# Substitutions in a minibinder against an SMI1/KNR4 family protein

The site on this SMI1/KNR4 family protein from Stappiaceae posed a mixed chemical problem. Aromatic rings and prolines lay among acidic side chains, so a helical binder had to cover nonpolar surface while accommodating the charges around it.

Target sequence: MAKAVILDASTGLDEAGLATLEKKLGLALPADYRSFLSQQNGGRPVPECFSFLDDDGPYSDSLVDWFLSVGTDDPSDLLDYCSMYVEDERVPSHMLPIAHDPFGNLILLSLSGDDAGAIYFWDHENEGDADYSNLNYIGKNLDHFLERLFSFQG

Starting 88-residue minibinder: PTEEEKKLAEKHFKEAIVEAGEIIRETAELLETLPGKEVLKIFKNKMMKLIVEKRGLGVHHEDLDRLGEAAHARMVEIIREVERARRQ

Computed backbone of the complex, before any changes:
Amino acid sequence: MAKAVILDASTGLDEAGLATLEKKLGLALPADYRSFLSQQNGGRPVPECFSFLDDDGPYSDSLVDWFLSVGTDDPSDLLDYCSMYVEDERVPSHMLPIAHDPFGNLILLSLSGDDAGAIYFWDHENEGDADYSNLNYIGKNLDHFLERLFSFQG
Amino acid sequence: PTEEEKKLAEKHFKEAIVEAGEIIRETAELLETLPGKEVLKIFKNKMMKLIVEKRGLGVHHEDLDRLGEAAHARMVEIIREVERARRQ
Repeated sequence: MAKAVILDASTGLDEAGLATLEKKLGLALPADYRSFLSQQNGGRPVPECFSFLDDDGPYSDSLVDWFLSVGTDDPSDLLDYCSMYVEDERVPSHMLPIAHDPFGNLILLSLSGDDAGAIYFWDHENEGDADYSNLNYIGKNLDHFLERLFSFQG
Repeated sequence: PTEEEKKLAEKHFKEAIVEAGEIIRETAELLETLPGKEVLKIFKNKMMKLIVEKRGLGVHHEDLDRLGEAAHARMVEIIREVERARRQ
């Protein structure tokens, strides 16, 4: 499967920008996400949809509304999302918001541990008292996630 | 974007607001016969269709994000009110 094409991307980061980001995060980026930021910096995928398995059973769908960018004046700035979600402990400290859907939910990337590189859906409607039970695994890494996106059927 | 493109995007965003309200009212009626979880799923699917359509017509993604979040919050509020009334 070919990876989704990214539209409306910002200017890709150079090595200095990537290193600065990693220093600010305190964690290294997985190689595929590092490459994504270098080649595209944010934007929207085509195709756009993914499925996740919620607690009660059949798969549900959502779509990637926007991948966050770094160093732009757009409200979809990655470091602003880190301030809103990681620093406030709304998501696990080793996870990075990398995108959002249209309903206030997040797509997260694990930066460390046994699941480093894995992609999760964070469901804000089931956000409890920071117990992180609202996470749903949706991909083993970013490249795999982008290869499995599909067109919205309605 | 040109002034004409801005005017057209603004027109389509105003249409999106009206259409989101219609989706809320239409799907809220389903609460008479369907559980809130199923109604919310139907609502989200209709809103995703609206959002994809209006993005294709040039509506800025930040405007659509705010609309989607607001409509979703309103729908959840309605579902919770109906479910609270059922428990009494």

Nothing was measured in a laboratory; all structures and effects were computational predictions. Each variant was made from, and compared with, the best design up to that point, called the reference. Residues belong to the binder unless marked as the target's.

## N45D

N45, in helix 2, only grazed target F152. Replacing it with aspartate left predicted affinity essentially unchanged, and the starting design remained the reference. D45 made the same marginal contact, suggesting that the added charge lay outside the core of the interface.

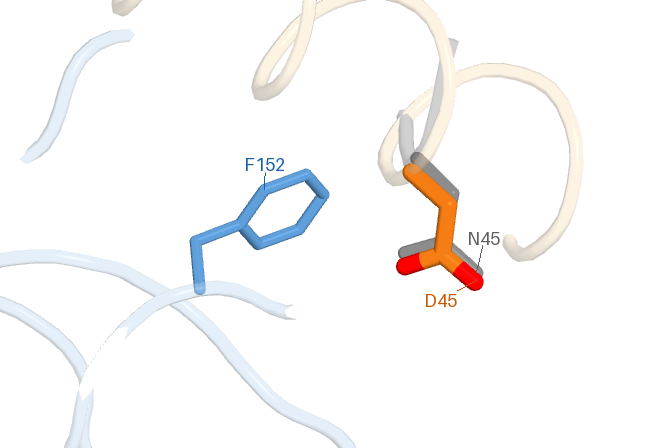
N45D beside target F152, with the old side chain in gray, the new one in orange and target residues in blue. Dashes in these pictures mark polar contacts in a single prediction; some don't hold up in repeat predictions, and the text doesn't count them.

## K37R

K37, in helix 2, lay against target D56 and formed a salt bridge with it. The K37R variant's modelled affinity stayed about level with the reference, and lysine was retained. Arginine kept both interactions, so either positive side chain appeared to serve.

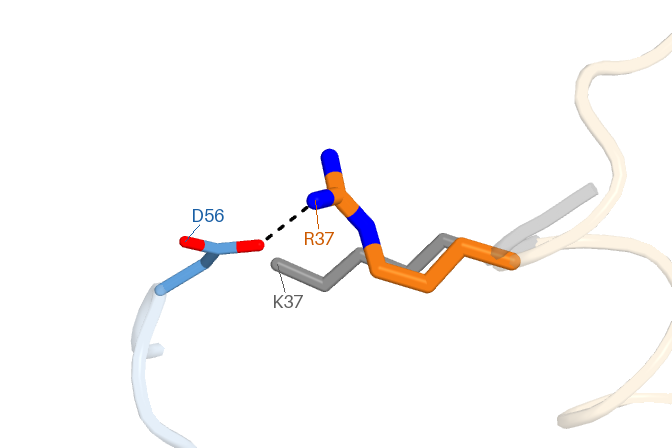
K37R beside target D56.

## M48H

M48, in helix 2, nestled among target S62, L63, F103 and F152. Histidine here was predicted to be strongly detrimental and was not kept. No reliable bound arrangement emerged. A rigid, polar ring was probably a poor replacement for flexible methionine in this largely nonpolar patch.

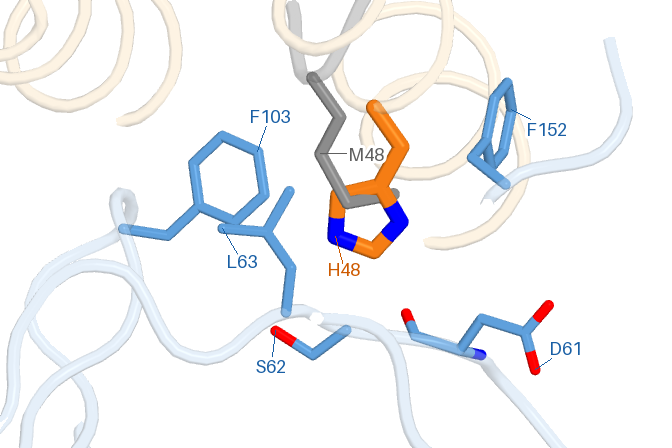
M48H with target D61, S62, L63, F103 and F152.

## R55M and E69D

R55, in helix 2, formed a salt bridge with target D65 and rested against the like-charged target R44. E69, in helix 3, contacted target F103 and G104. Together, R55M and E69D sharply lowered predicted affinity and were discarded. The complex could not be modelled with confidence. Losing the salt bridge or shortening the acidic side chain could each have contributed.

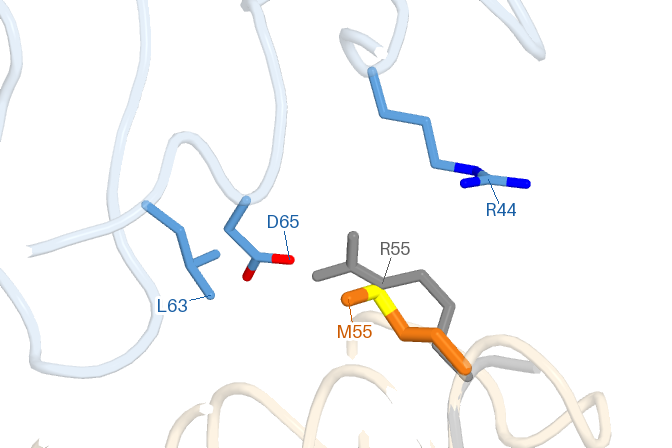
R55M with target R44, L63 and D65.

## G68V

G68, in helix 3, scarcely reached target P102 and F103. The G68V variant's predicted affinity rose far above that of the reference, which it replaced. Valine packed against both rings, and the added nonpolar contact probably explained the gain in this background. Elsewhere, H61 met target R44, E62 was no longer close to the like-charged target D74, and H72 stopped packing against target E125.

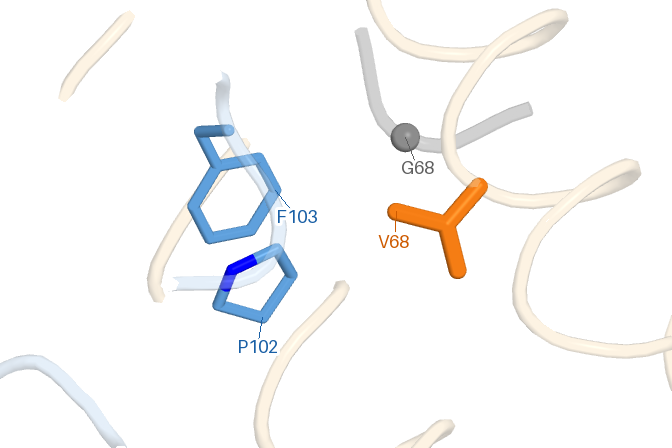
G68V with target P102 and F103.

## R55E and H61L

R55 paired with target D65, while H61, in helix 3, contacted target R44 and W66 and hydrogen-bonded to the former. The computed verdict on R55E with H61L was strongly unfavorable, and the reference stood. The variant had no dependable placement on the target. Glutamate may have repelled target D65, but the simultaneous loss of the histidine's hydrogen bond left the cause unresolved.

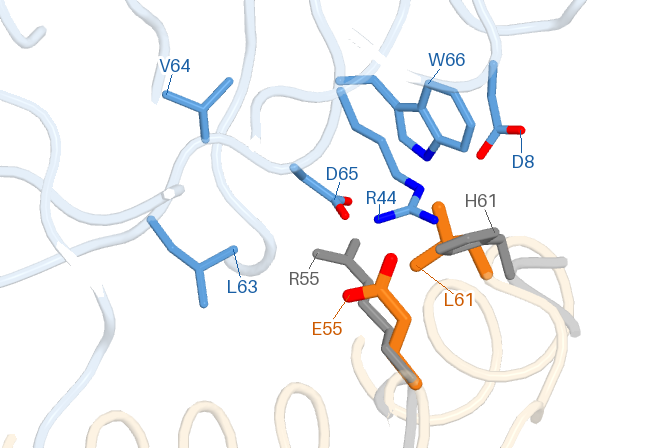
R55E and H61L laid onto the earlier design's pose, with target D8, R44, L63, V64, D65 and W66.

## K44G

K44, in helix 2, lay against target F103 and formed a salt bridge with target E125. Substituting glycine greatly reduced predicted affinity, and the change was dropped. The binding geometry became uncertain. Glycine could supply neither side-chain interaction, and its flexibility may also have weakened the helix.

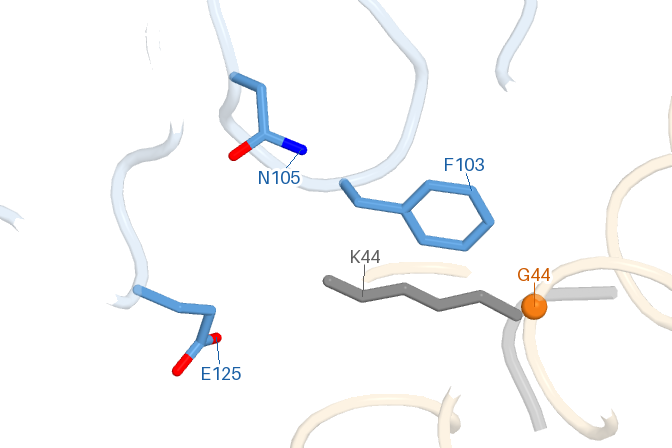
K44G with target F103, N105 and E125.

## N45I

N45 still made only glancing contact with target F152. The N45I variant's expected affinity roughly matched that of the reference, which was retained. Isoleucine engaged the ring no further, consistent with a peripheral position that tolerated amide, acidic and nonpolar side chains.

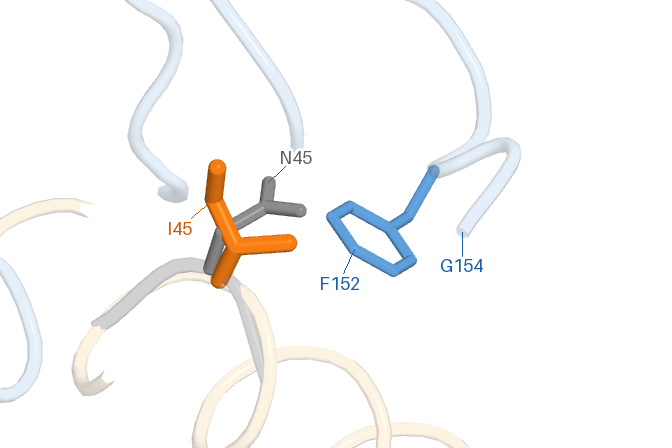
N45I with target F152 and G154.

## K44E

K44E reversed the charge of the lysine that contacted target F103 and paired with target E125. The substitution was predicted to be detrimental, and the reference stood. Glutamate still lay against target F103, but the salt bridge disappeared, as did H61's packing with target R44 and H72's hydrogen bond to target E125. The preserved ring contact may explain why the penalty was smaller than with glycine.

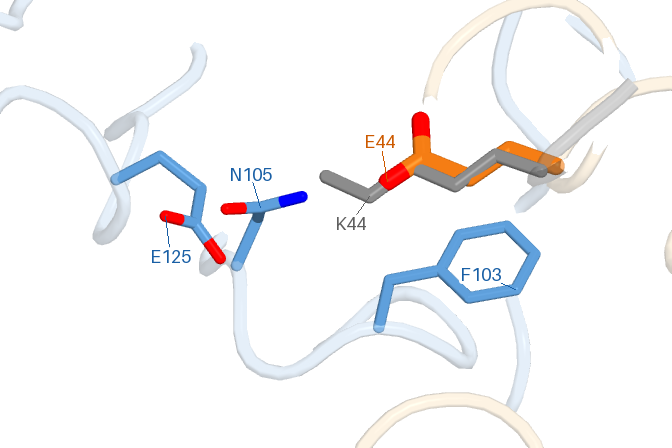
K44E with target F103, N105 and E125.

## D65F

The binder's D65, in helix 3, sat close to another negative charge, target D65. Changing it to phenylalanine raised predicted affinity, giving a new reference with G68V and D65F. The ring settled against target H100, and relief of charge repulsion probably helped. R55 also gained a hydrogen bond to the backbone of target D65, although E62 again approached target D74 and H61 lost its packing with target R44.

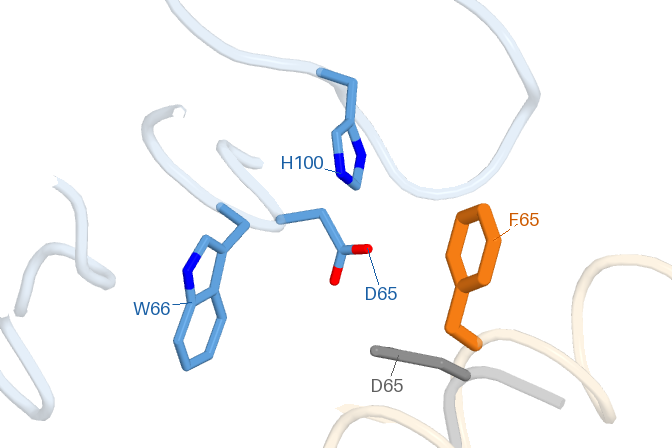
D65F with target D65, W66 and H100.

## H61S

H61 now rested against target D65 and W66. The H61S variant's computed affinity stayed near the reference, and histidine was retained. Serine kept the contact with target W66, which F65 now touched as well, perhaps compensating for the smaller side chain.

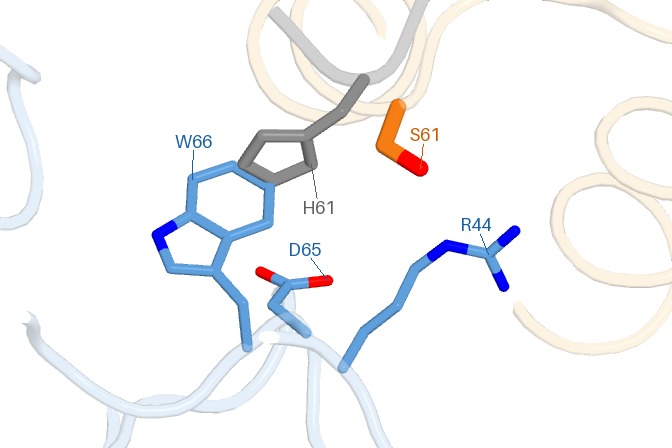
H61S with target R44, D65 and W66.

## L40M

L40, in helix 2, lay at the fringe of target E125. Methionine here was predicted to be inconsequential and was not adopted. Its contact was equally slight, suggesting that neither nonpolar side chain contributed much to the interface.

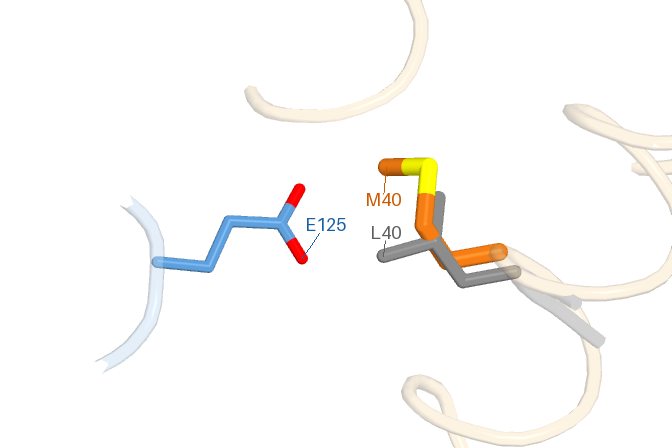
L40M beside target E125.

## H72I

H72, in helix 3, contacted target F103 and hydrogen-bonded to target E125. Replacing it with isoleucine lowered predicted affinity, so histidine stayed. I72 preserved the ring contact but could not form the hydrogen bond, the likely source of the loss.

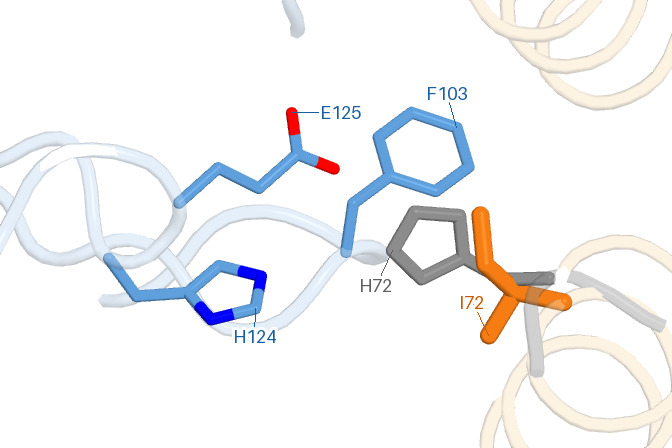
H72I with target F103, H124 and E125.

## E62A and F65H

In helix 3, E62 lay near the like-charged target D74, and F65 leaned on target H100. With E62A and F65H together, modelled affinity remained about level, and neither was carried forward. A62 had no steady target contact, while H65 hydrogen-bonded to target D65 and touched target W66. Both substitutions may have been neutral, or their effects may have cancelled.

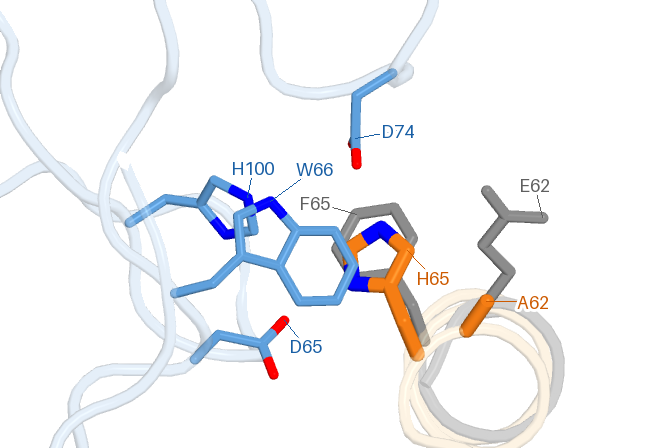
E62A and F65H with target D65, W66, D74 and H100.

## K44E and V68G

K44 contacted target F103 and paired with target E125, while V68 covered target P102 and F103. The combination of K44E and V68G was predicted to be beneficial and became the reference. E44 kept the ring contact without the salt bridge, and G68 only brushed the valine's former partners. New hydrogen bonds joined K41 to target S60 and H61 to target D74, and F65 reached target P102. Those from R55 to the backbone of target D65 and from H72 to target E125 were lost.

The contacts did not fully explain this result, since K44E alone had been unfavorable and valine had outperformed glycine. Both earlier comparisons preceded D65F, however. The phenylalanine may have taken over part of the valine's role in a slightly altered fit.

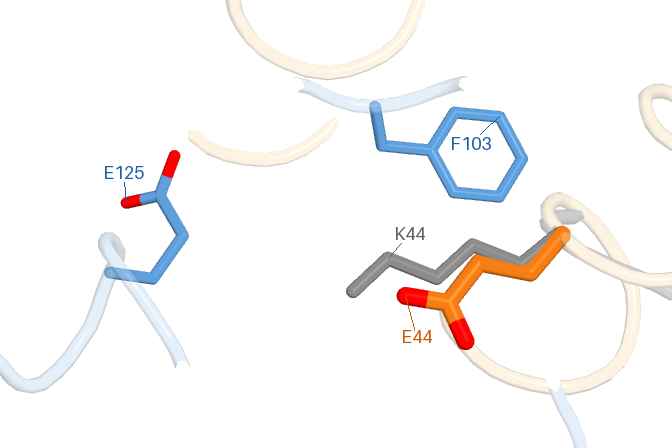
K44E with target F103 and E125.

## V52L and E69V

V52, in helix 2, made little contact with target E48 and L63, and E69 lay against target G104. Together, V52L and E69V raised predicted affinity, and both were kept. The longer L52 packed against target E48, L63 and F152, and V69 met target F103, while I51 lost contact with target P102. Fuller coverage of nonpolar surface was a plausible cause, though neither substitution was tested alone.

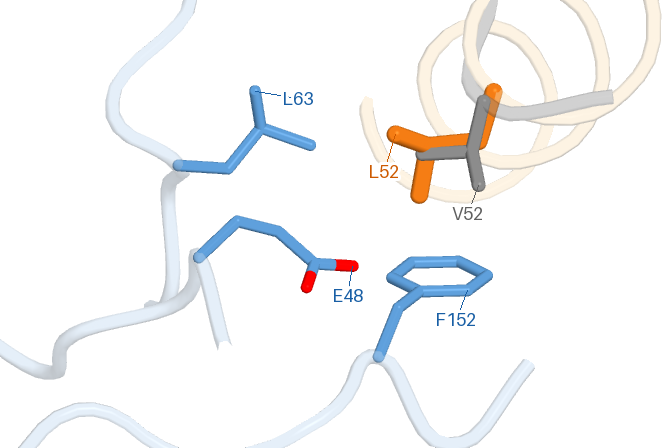
V52L with target E48, L63 and F152.

## The design with K44E, V52L, D65F and E69V

This last variant was the best overall. It differed from the start by K44E, V52L, D65F and E69V, with position 68 back to glycine. Its interface was modelled with confidence, and its predicted binding was far better than that of the starting design.

Final sequence: PTEEEKKLAEKHFKEAIVEAGEIIRETAELLETLPGKEVLKIFENKMMKLILEKRGLGVHHEDLFRLGVAAHARMVEIIREVERARRQ

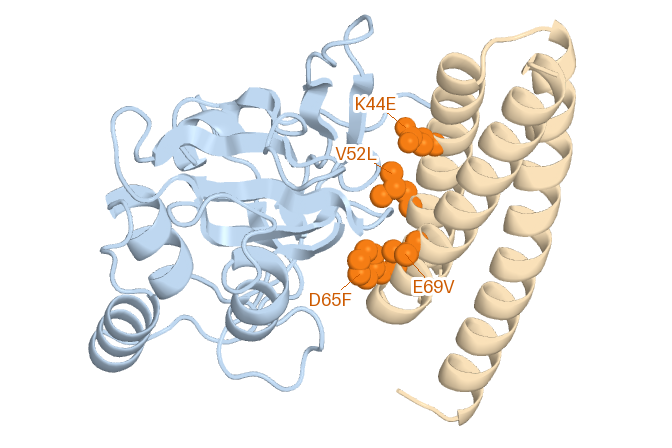
The final complex, with the target in pale blue, the binder in pale orange and side chains that differ from the start as orange spheres.

## What the predictions favored

The predictions favored nonpolar coverage of target L63, P102, F103 and F152, supplied by methionines at 47 and 48, phenylalanine at 65, and the L52 and V69 pair. Position 65 preferred a ring to aspartate, with histidine tolerated alongside E62A. Position 44 appeared to need a side chain that reached target F103, but its preferred charge, like the value of bulk at 68, depended on the other substitutions present.

Around this core, the favored designs met the target's acids with positive or hydrogen-bonding groups: lysine or arginine at 37 for target D56, R55 for target D65, and H72 and R80 for target E125. Positions 40 and 45 tolerated the changes tried, and 61 accepted serine. The predictions argued against histidine at 48, glycine at 44, aspartate at 65 and isoleucine at 72. Replacing R55 also looked risky, although that evidence came only from paired substitutions.